The target is a GAF domain-containing protein from Symmachiella.

Target sequence: MEQSSDLNPILSAFQKDLHAGTPPLDALRAILTATSGRAVGLWRRQDDTLLQIGFCTVDDMPAETHDAFAAATKHVPLNETGLGIVKAVQTAAPALADLDTQATVLETSATWLARFAARRSLAVPTLSNGTINGVLAVSTAKDLTPGHAEWDLICRLAAELGDLLPTSD

Starting minibinder sequence: DDDDDDEEDDDFAMQYENLFPEDLEKAAKKLSRKEVKIILKFFKKMRRHFKRLGYKHKYGLFLRYYQERIDVLEEVLAQ

Predicted starting complex, target first:
Amino acid sequence: MEQSSDLNPILSAFQKDLHAGTPPLDALRAILTATSGRAVGLWRRQDDTLLQIGFCTVDDMPAETHDAFAAATKHVPLNETGLGIVKAVQTAAPALADLDTQATVLETSATWLARFAARRSLAVPTLSNGTINGVLAVSTAKDLTPGHAEWDLICRLAAELGDLLPTSD
Amino acid sequence: DDDDDDEEDDDFAMQYENLFPEDLEKAAKKLSRKEVKIILKFFKKMRRHFKRLGYKHKYGLFLRYYQERIDVLEEVLAQ
């Protein structure tokens, strides 16, 4: 698929920064471009907490909005039931948040979607040998749906990122 | 394959994607049979999607997740 040509350059950019212990902002920005996303982040699991590895937004995002979310998700307890990144780890499955849904339990994510001027977010657990060690999440203004190239790219990235994340230290 | 009707159905079904199985069962019992079938179709699509994407065991947890929800909805429809 045309989107699979983005996979290797993005993974290489992740590997460079993650190996160096620096936030992988170039790779995250490349995801925003490839998905036409509004916000993107990567978190690593440590025990009962998600630790933010990196977060970035489109250039026209208000700085207040960027800074508020980055601060709010710097350390996230795995009992925060309203966030898609937490739900994805709890359920070991992709978590979908939509601005207009009435049946979701992801109310905190829906509030942030409105602030991002986004409609949907997809949070996909990262995997290392079948074990969940993190989560990659993208918020988009598009109707992100299973089978779309952007969805496939995010899922493929998450599956490969698990082996690149630092082990607990 | 390119039928746009599925996209509107997927939008409806995604409202139920993140529910635990017991909550999904409760919600499904309040829905019409047509609505339950739309959600069931979406979960089967997700299972197929991760089977197609997976290399061996990488998505085994995701496949189990969707299978549990498929089982719940099929039981509701059997009533």
């Amino acid at each position: 698929m045309e989107q699979s040509s983005d996979l290797n350059p993005i993974l290489s950019a992740f590997q460079k920064d993650l190996h160096a212990g620096t936030p992988p902002l170039d790779a995250l920005r490349a995801i925003l471009t490839a998905t036409s996303g509004r916000a993107v982040g990567l978190w690593r699991r440590q025990d009962d907490t998600l630790l933010q590895i990196g977060f970035c937004t489109v250039d026209d995002m208000p700085a207040e909005t960027h800074d508020a979310f980055a601060a709010a998700t710097k350390h996230v307890p795995l009992n925060e039931t309203g966030l898609g990144i937490v739900k994805a780890v709890q359920t070991a499955a992709p978590a979908l948040a939509d601005l207009d849904t009435q049946a979701t339990v992801l109310e905190t994510s829906a509030t942030w979607l409105a602030r991002f001027a986004a409609r949907r977010s997809l949070a996909v657990p990262t995997l290392s040998n079948g074990t969940i060690n993190g989560v990659l999440a993208v918020s988009t203004a598009k109707d992100l749906t299973p089978g779309h190239a952007e969805w496939d790219l995010i899922c493929r990235l998450a599956a490969e990122l698990g082996d690149l994340l630092p082990t607990s230290d | 394959d390119d039928d746009d009707d599925d996209e509107e159905d997927d939008d409806f079904a995604m409202q139920y994607e993140n529910l635990f199985p017991e909550d999904l069962e409760k919600a499904a019992k309040k829905l019409s049979r047509k609505e339950v079938k739309i959600i069931l179709k979406f979960f089967k699509k997700m299972r197929r999607h991760f089977k197609r994407l997976g290399y061996k065991h990488k998505y085994g947890l995701f496949l189990r997740y969707y299978q549990e929800r498929i089982d719940v909805l099929e039981e509701v429809l059997a009533q």

All structures and changes in binding described here are computational predictions, and none has been measured.

## Mutant 1: Y16N

The starting design serves as the current lead, and Y16N replaces a tyrosine in its first helix that has no stable contact with the target. The modelled interface is essentially unchanged, and the mutation is not kept. N16 likewise finds no steady partner, and the nearby binder residue N18 stops packing against target K87. The aromatic ring at position 16 therefore seems to contribute little to predicted binding.

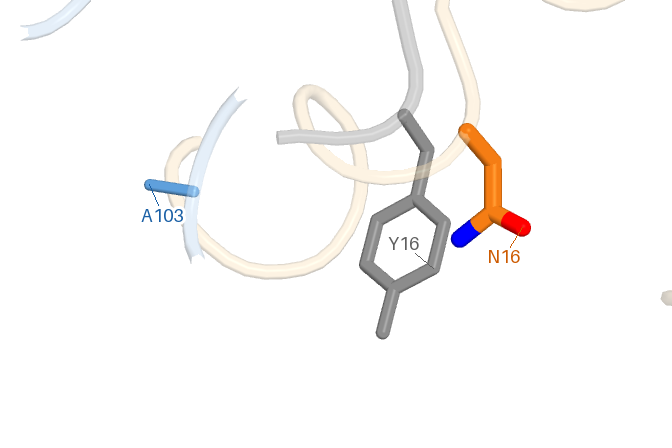
Y16N is shown near target A103, with the old side chain in gray, the new one in orange and the target in blue. Each close-up shows one of several predicted models, with close polar atoms joined by dashes; only those that persist from model to model count as bonds in the text.

## Mutant 2: K58R

In helix 4 of the binder, K58 rests against target A159 and forms a salt bridge with target E160. K58R preserves the positive charge but spreads it over a broader, planar group. The predicted effect is negative, and lysine stays. The mutant cannot be placed reliably on the target, so its contacts offer no explanation. One possibility is that arginine's longer reach suits the site poorly, even though its charge is the same.

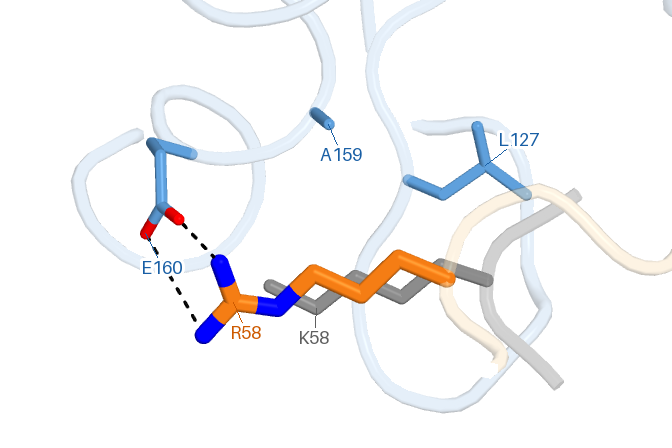
K58R is shown with target L127, A159 and E160.

## Mutant 3: L19I

L19 lies in the loop after the binder's first helix and makes no persistent target contact. With L19I, which moves the side-chain branch closer to the backbone, the modelled interface deteriorates, and the current lead stands. No dependable bound arrangement emerges. Because β-branched residues restrict backbone geometry, isoleucine may disturb the loop that presents binder N18 to the target, although this is only an inference.

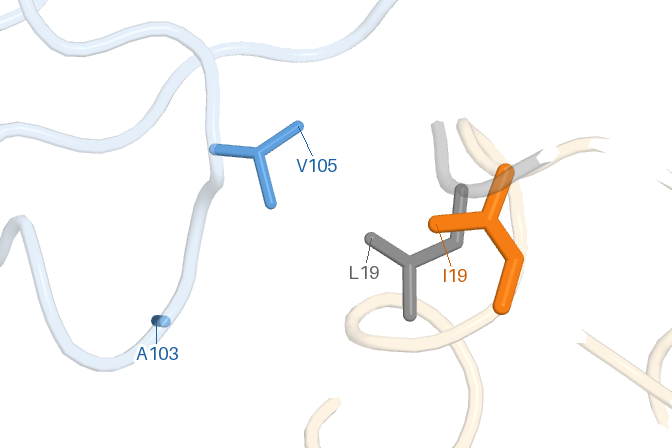
L19I is shown beside target A103 and V105.

## Mutant 4: L61F

L61F puts an aromatic ring in binder helix 4, where leucine only grazes target A92 and G130. The mutation has a negative predicted effect and is dropped. The position of this mutant on the target is uncertain, leaving no new contacts to interpret. Light contact need not imply spare room, and the larger, more rigid phenylalanine may be hard to accommodate here.

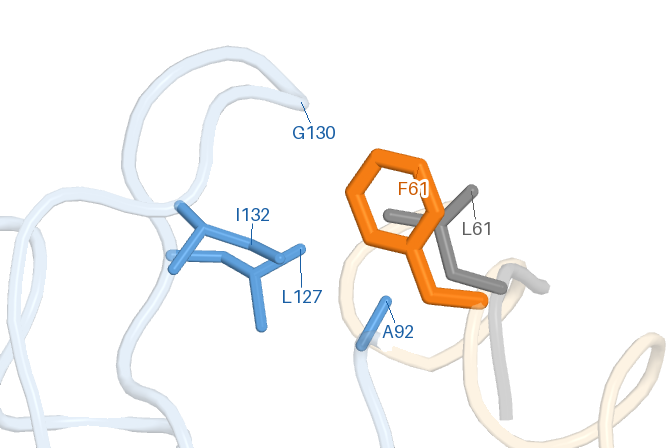
L61F is shown among target A92, L127, G130 and I132.

## Mutant 5: R47Y

R47, in binder helix 3, has no lasting contact with the target, and R47Y exchanges its charged side chain for a neutral aromatic one. The predicted effect is neutral, so the current lead is retained. Y47 does not engage the target either, which probably explains why so large a change in chemistry matters so little.

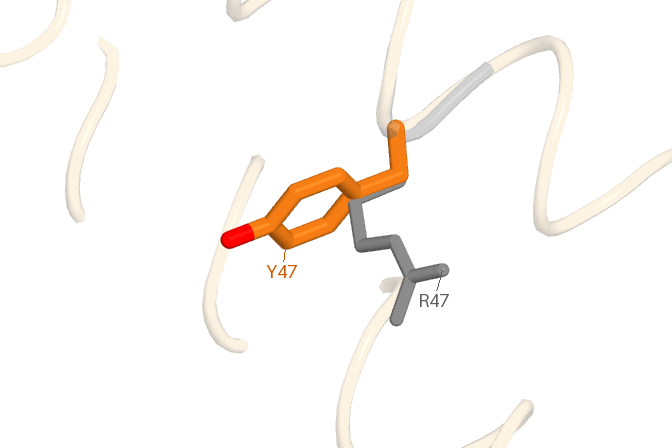
R47Y is shown with no target residue close enough to be drawn.

## Mutant 6: K58H

K58H places a shorter, mostly uncharged side chain at the helix 4 position where lysine meets target A159 and pairs with target E160. The modelled interface holds level, and the mutation is not carried forward. H58 only brushes target L127, the salt bridge is gone, and binder Y59 loses its hydrogen bond to the backbone of target C155. Since these losses are tolerated, the salt bridge appears dispensable. The result for K58R thus more likely reflects a difficulty with arginine than a strict need for lysine.

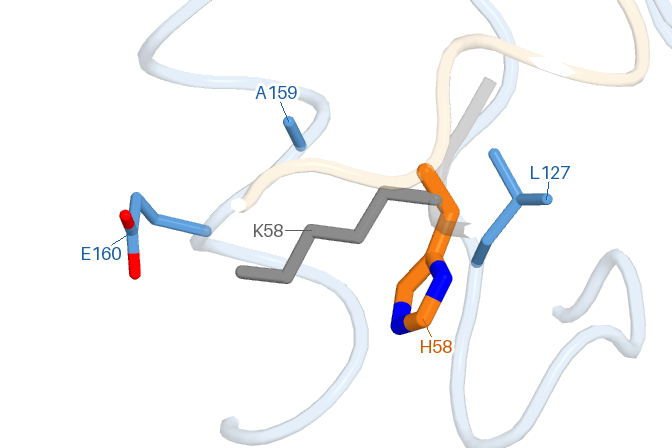
K58H is shown with target L127, A159 and E160.

## Mutant 7: H49Y

H49 in binder helix 3 forms a hydrogen bond with D152, on a helix of the target. H49Y substitutes a larger ring tipped with a hydroxyl. The modelled interface improves greatly, and this mutant becomes the current lead.

Y49 still hydrogen-bonds to target D152 and now also packs against both that residue and target W151. Further along the same target helix, binder Y55 gains contact with A159 and a hydrogen bond to E160, while binder K58 gives up its salt bridge to E160. Tyrosine probably suits the site because it covers more surface while still satisfying the aspartate. The changes at Y55 suggest that part of the benefit comes from the binder settling differently along this helix.

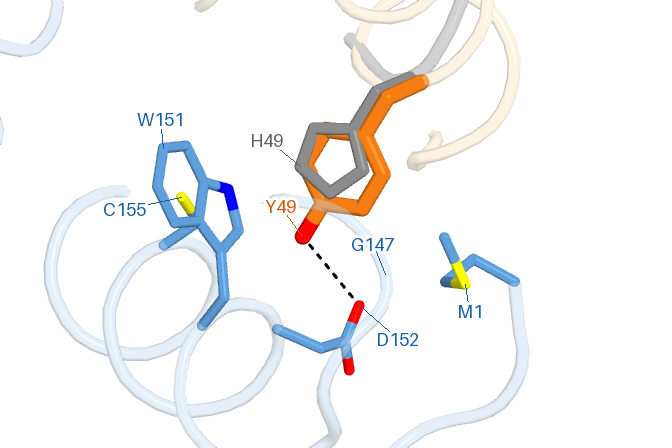
H49Y is shown with target M1, G147, W151, D152 and C155.

## Mutant 8: F50Y

The neighbouring binder residue, F50, lies against target P94 and C155, and F50Y adds a single hydroxyl to its ring. The predicted effect is strongly negative, and the current lead keeps phenylalanine. No trustworthy model of the complex is obtained. The largely nonpolar partners of F50 suggest a snug hydrophobic site, where a hydroxyl could clash or be stripped of water without gaining a hydrogen bond in return.

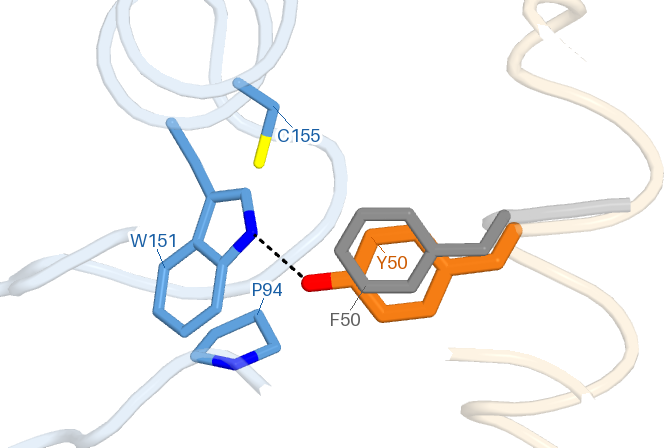
F50Y is shown with target P94, W151 and C155.

## Mutant 9: L61P

In the current lead, binder L61 packs against target A92 and L127. When L61P introduces proline at this helix 4 position, the modelled interface deteriorates sharply, and the mutation is discarded. The mutant has no well-defined placement on the target. Proline lacks the backbone amide hydrogen that a helix relies on, so it may distort the segment bearing binder Y59 and F62 as well as removing the leucine's contacts.

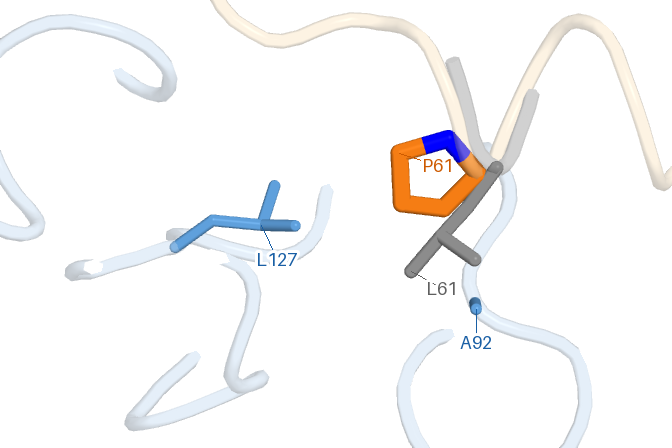
L61P is shown next to target A92 and L127.

## Mutant 10: E17M

E17, at the end of binder helix 1, touches L96 on a strand of the target. E17M replaces the charged glutamate with a flexible, nonpolar side chain. The predicted effect is positive, and E17M joins H49Y in the current lead.

M17 keeps the contact with target L96 and extends to target P94 and W151, while binder Y59 gains contact with target L127. Methionine plausibly matches this hydrophobic surface better than a carboxylate, which is costly to remove from water. Binder F50 and Y49 already reach target P94 and W151 respectively, so helices 1 and 3 now converge on one patch.

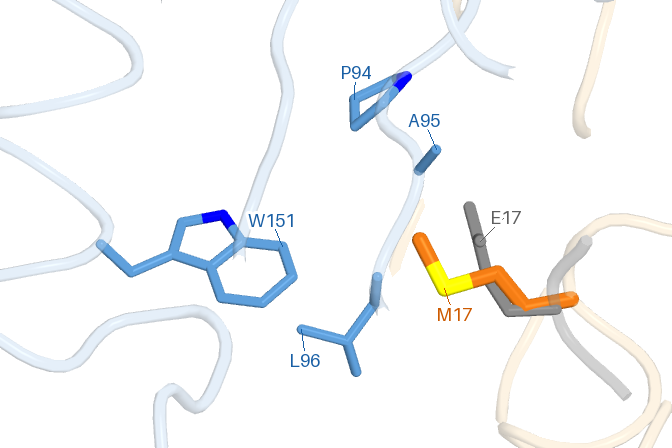
E17M is shown with target P94, A95, L96 and W151.

## Mutant 11: Y55H

Y55 occupies the loop between binder helices 3 and 4, lying across target R156, A159 and E160 and hydrogen-bonding to the last of these. Y55H shortens the side chain. The modelled interface deteriorates, so tyrosine remains.

H55 makes only glancing contact with target E160. Binder Y49 also loses contact with target G147, binder Y59 leaves target L127, and a backbone hydrogen bond between binder L53 and target R156 disappears. New packing of binder L61 and F62 against target I132 and L127, respectively, does not compensate. Histidine seems too short to cover the target helix and reach the glutamate as tyrosine does.

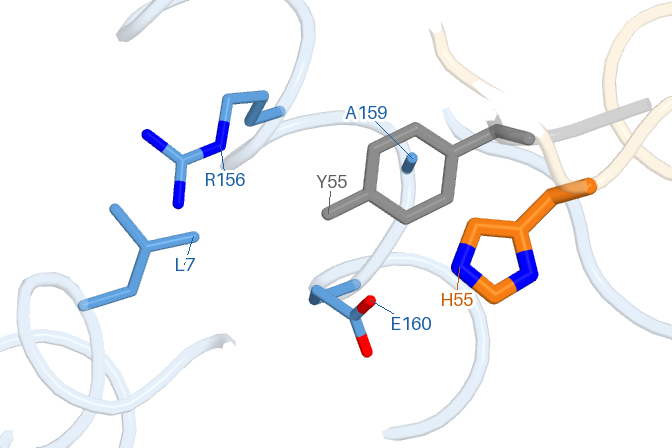
Y55H is shown with target L7, R156, A159 and E160.

## Mutant 12: R64K

R64K exchanges one basic residue for another at a position in binder helix 4 with no consistent target contact. The predicted effect is negligible, and the current lead is left as it is. K64 also has no steady partner, and although binder Q15 loses its contact with target T101, there is no evident cost. Position 64 appears to lie outside the working interface.

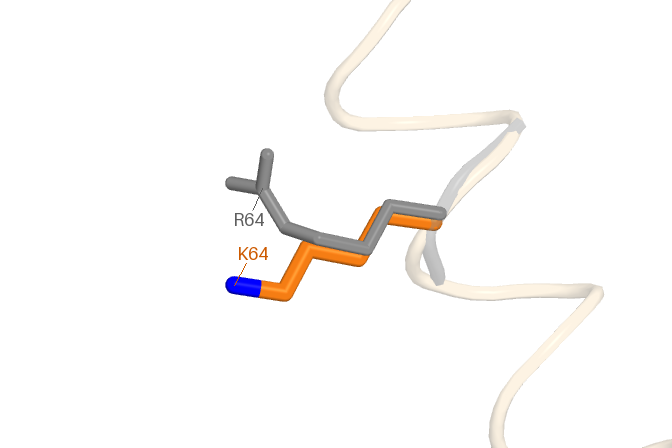
R64K is shown with no target residue near enough to appear.

## Mutant 13: Y66R

Y66 in binder helix 4 makes only marginal contact with target P94 in the current lead. Y66R replaces its aromatic ring with a flexible, charged side chain. The modelled interface deteriorates severely, and the mutation is rejected.

R66 has no stable target contact. Elsewhere, binder Q15, M17 and M46 lose their packing against target T101, P94 and W151, respectively, while binder Y49 gains contact with target P146 and a hydrogen bond to the backbone of target D152. The faint contact lost at position 66 cannot readily explain so large an effect. The scattered changes suggest that tyrosine may support the packing of the binder's own helices, or that a charge is poorly tolerated beside the hydrophobic patch.

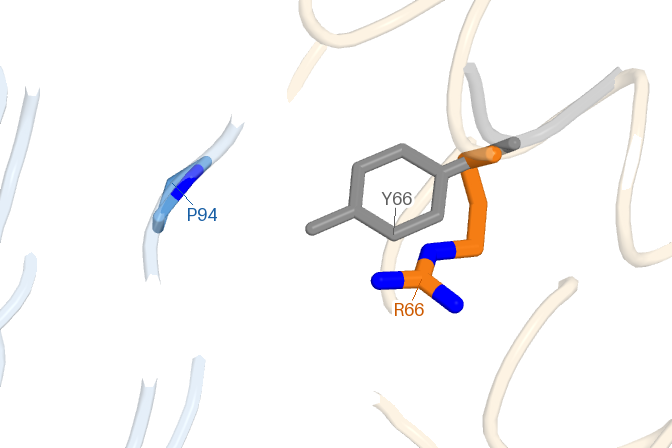
Y66R is shown near target P94.

## Mutant 14: Y65R

Y65R makes the same substitution one residue earlier in binder helix 4, where tyrosine lies against T91 and A93 of the target. Here the predicted effect is positive, and Y65R is added to H49Y and E17M in the current lead.

R65 packs against target A92 instead. Binder L61 gains contact with target I132 and binder F62 with target L127, while binder M46 loses contact with target W151. The arginine forms no salt bridge with the target, so direct charge pairing does not account for the gain. Replacing the ring may let helix 4 seat its hydrophobic residues better, though the same L61 and F62 contacts also arise with Y55H and do not guarantee an improvement.

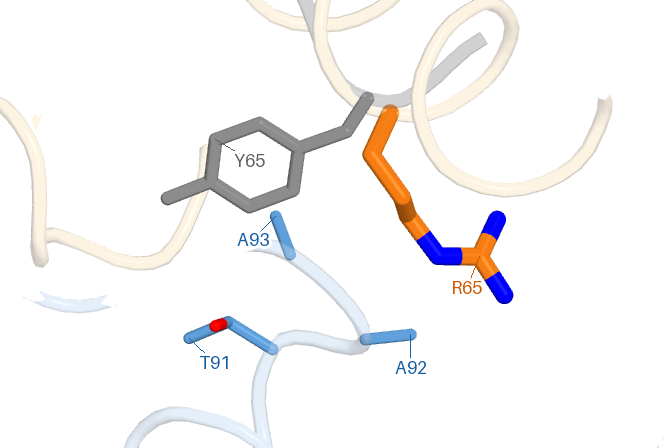
Y65R is shown with target T91, A92 and A93.

## Mutant 15: L19A

In the current lead, the binder's loop residue L19 lightly touches target A103, and L19A trims it to a methyl group. The modelled interface is about the same, and the mutation is not adopted. A19 makes no regular contact with the target. Leucine's bulk thus seems unnecessary, which fits the idea that L19I suffers from its branching, although the two mutations are made in different backgrounds.

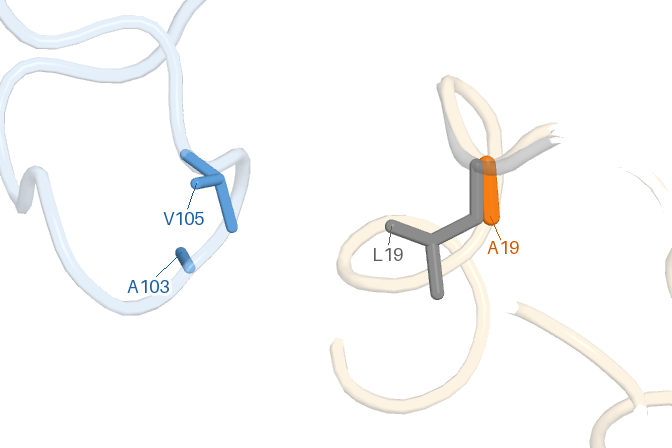
L19A is shown beside target A103 and V105.

## The final design and what the target favors

The best design overall carries E17M, H49Y and Y65R, and its modelled interface is confidently predicted and greatly improved over that of the starting design.

Final sequence: DDDDDDEEDDDFAMQYMNLFPEDLEKAAKKLSRKEVKIILKFFKKMRRYFKRLGYKHKYGLFLRRYQERIDVLEEVLAQ

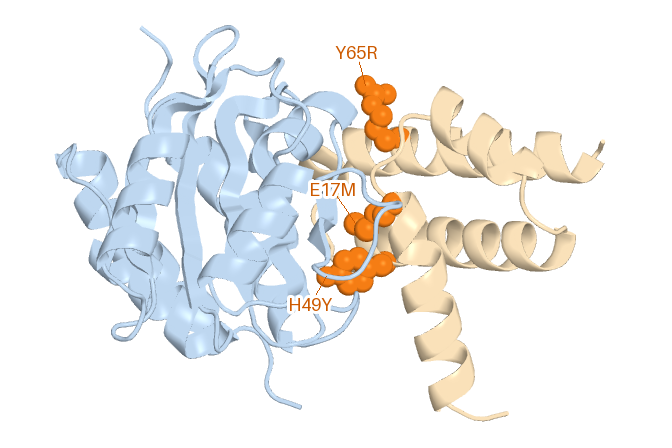
The final complex is shown with the target in pale blue, the binder in pale orange and the side chains from E17M, H49Y and Y65R as orange spheres.

The predictions favor a binder that covers the target's hydrophobic surface with nonpolar side chains. Methionine at binder position 17 spans target P94, L96 and W151, phenylalanine at 50 meets target P94 and C155, and leucine at 61 fits against target A92, L127 and I132. Along the target helix running from W151 past E160, they favor tyrosine over histidine at binder positions 49 and 55, where each ring combines packing with a hydrogen bond to an acidic residue. At binder position 65, beside target A92, arginine is preferred to tyrosine.

Other binder residues contribute in the model but are not tested by mutation. F62 lies between the target's A92 to P94 loop and its V124, P125 and L127. N18 and Y59 hydrogen-bond to the backbones of target L96 and C155, respectively, and D11 forms a salt bridge with target R120.

The predictions disfavor a hydroxyl on the ring at binder position 50, phenylalanine or proline at 61, isoleucine at 19, and arginine at 58 or 66. They are indifferent to the changes tried at 16, 47 and 64, none of which steadily contacts the target. Sparse contact alone does not make a position safe to change, however, and the predictions favor keeping Y66 even though it hardly reaches the target.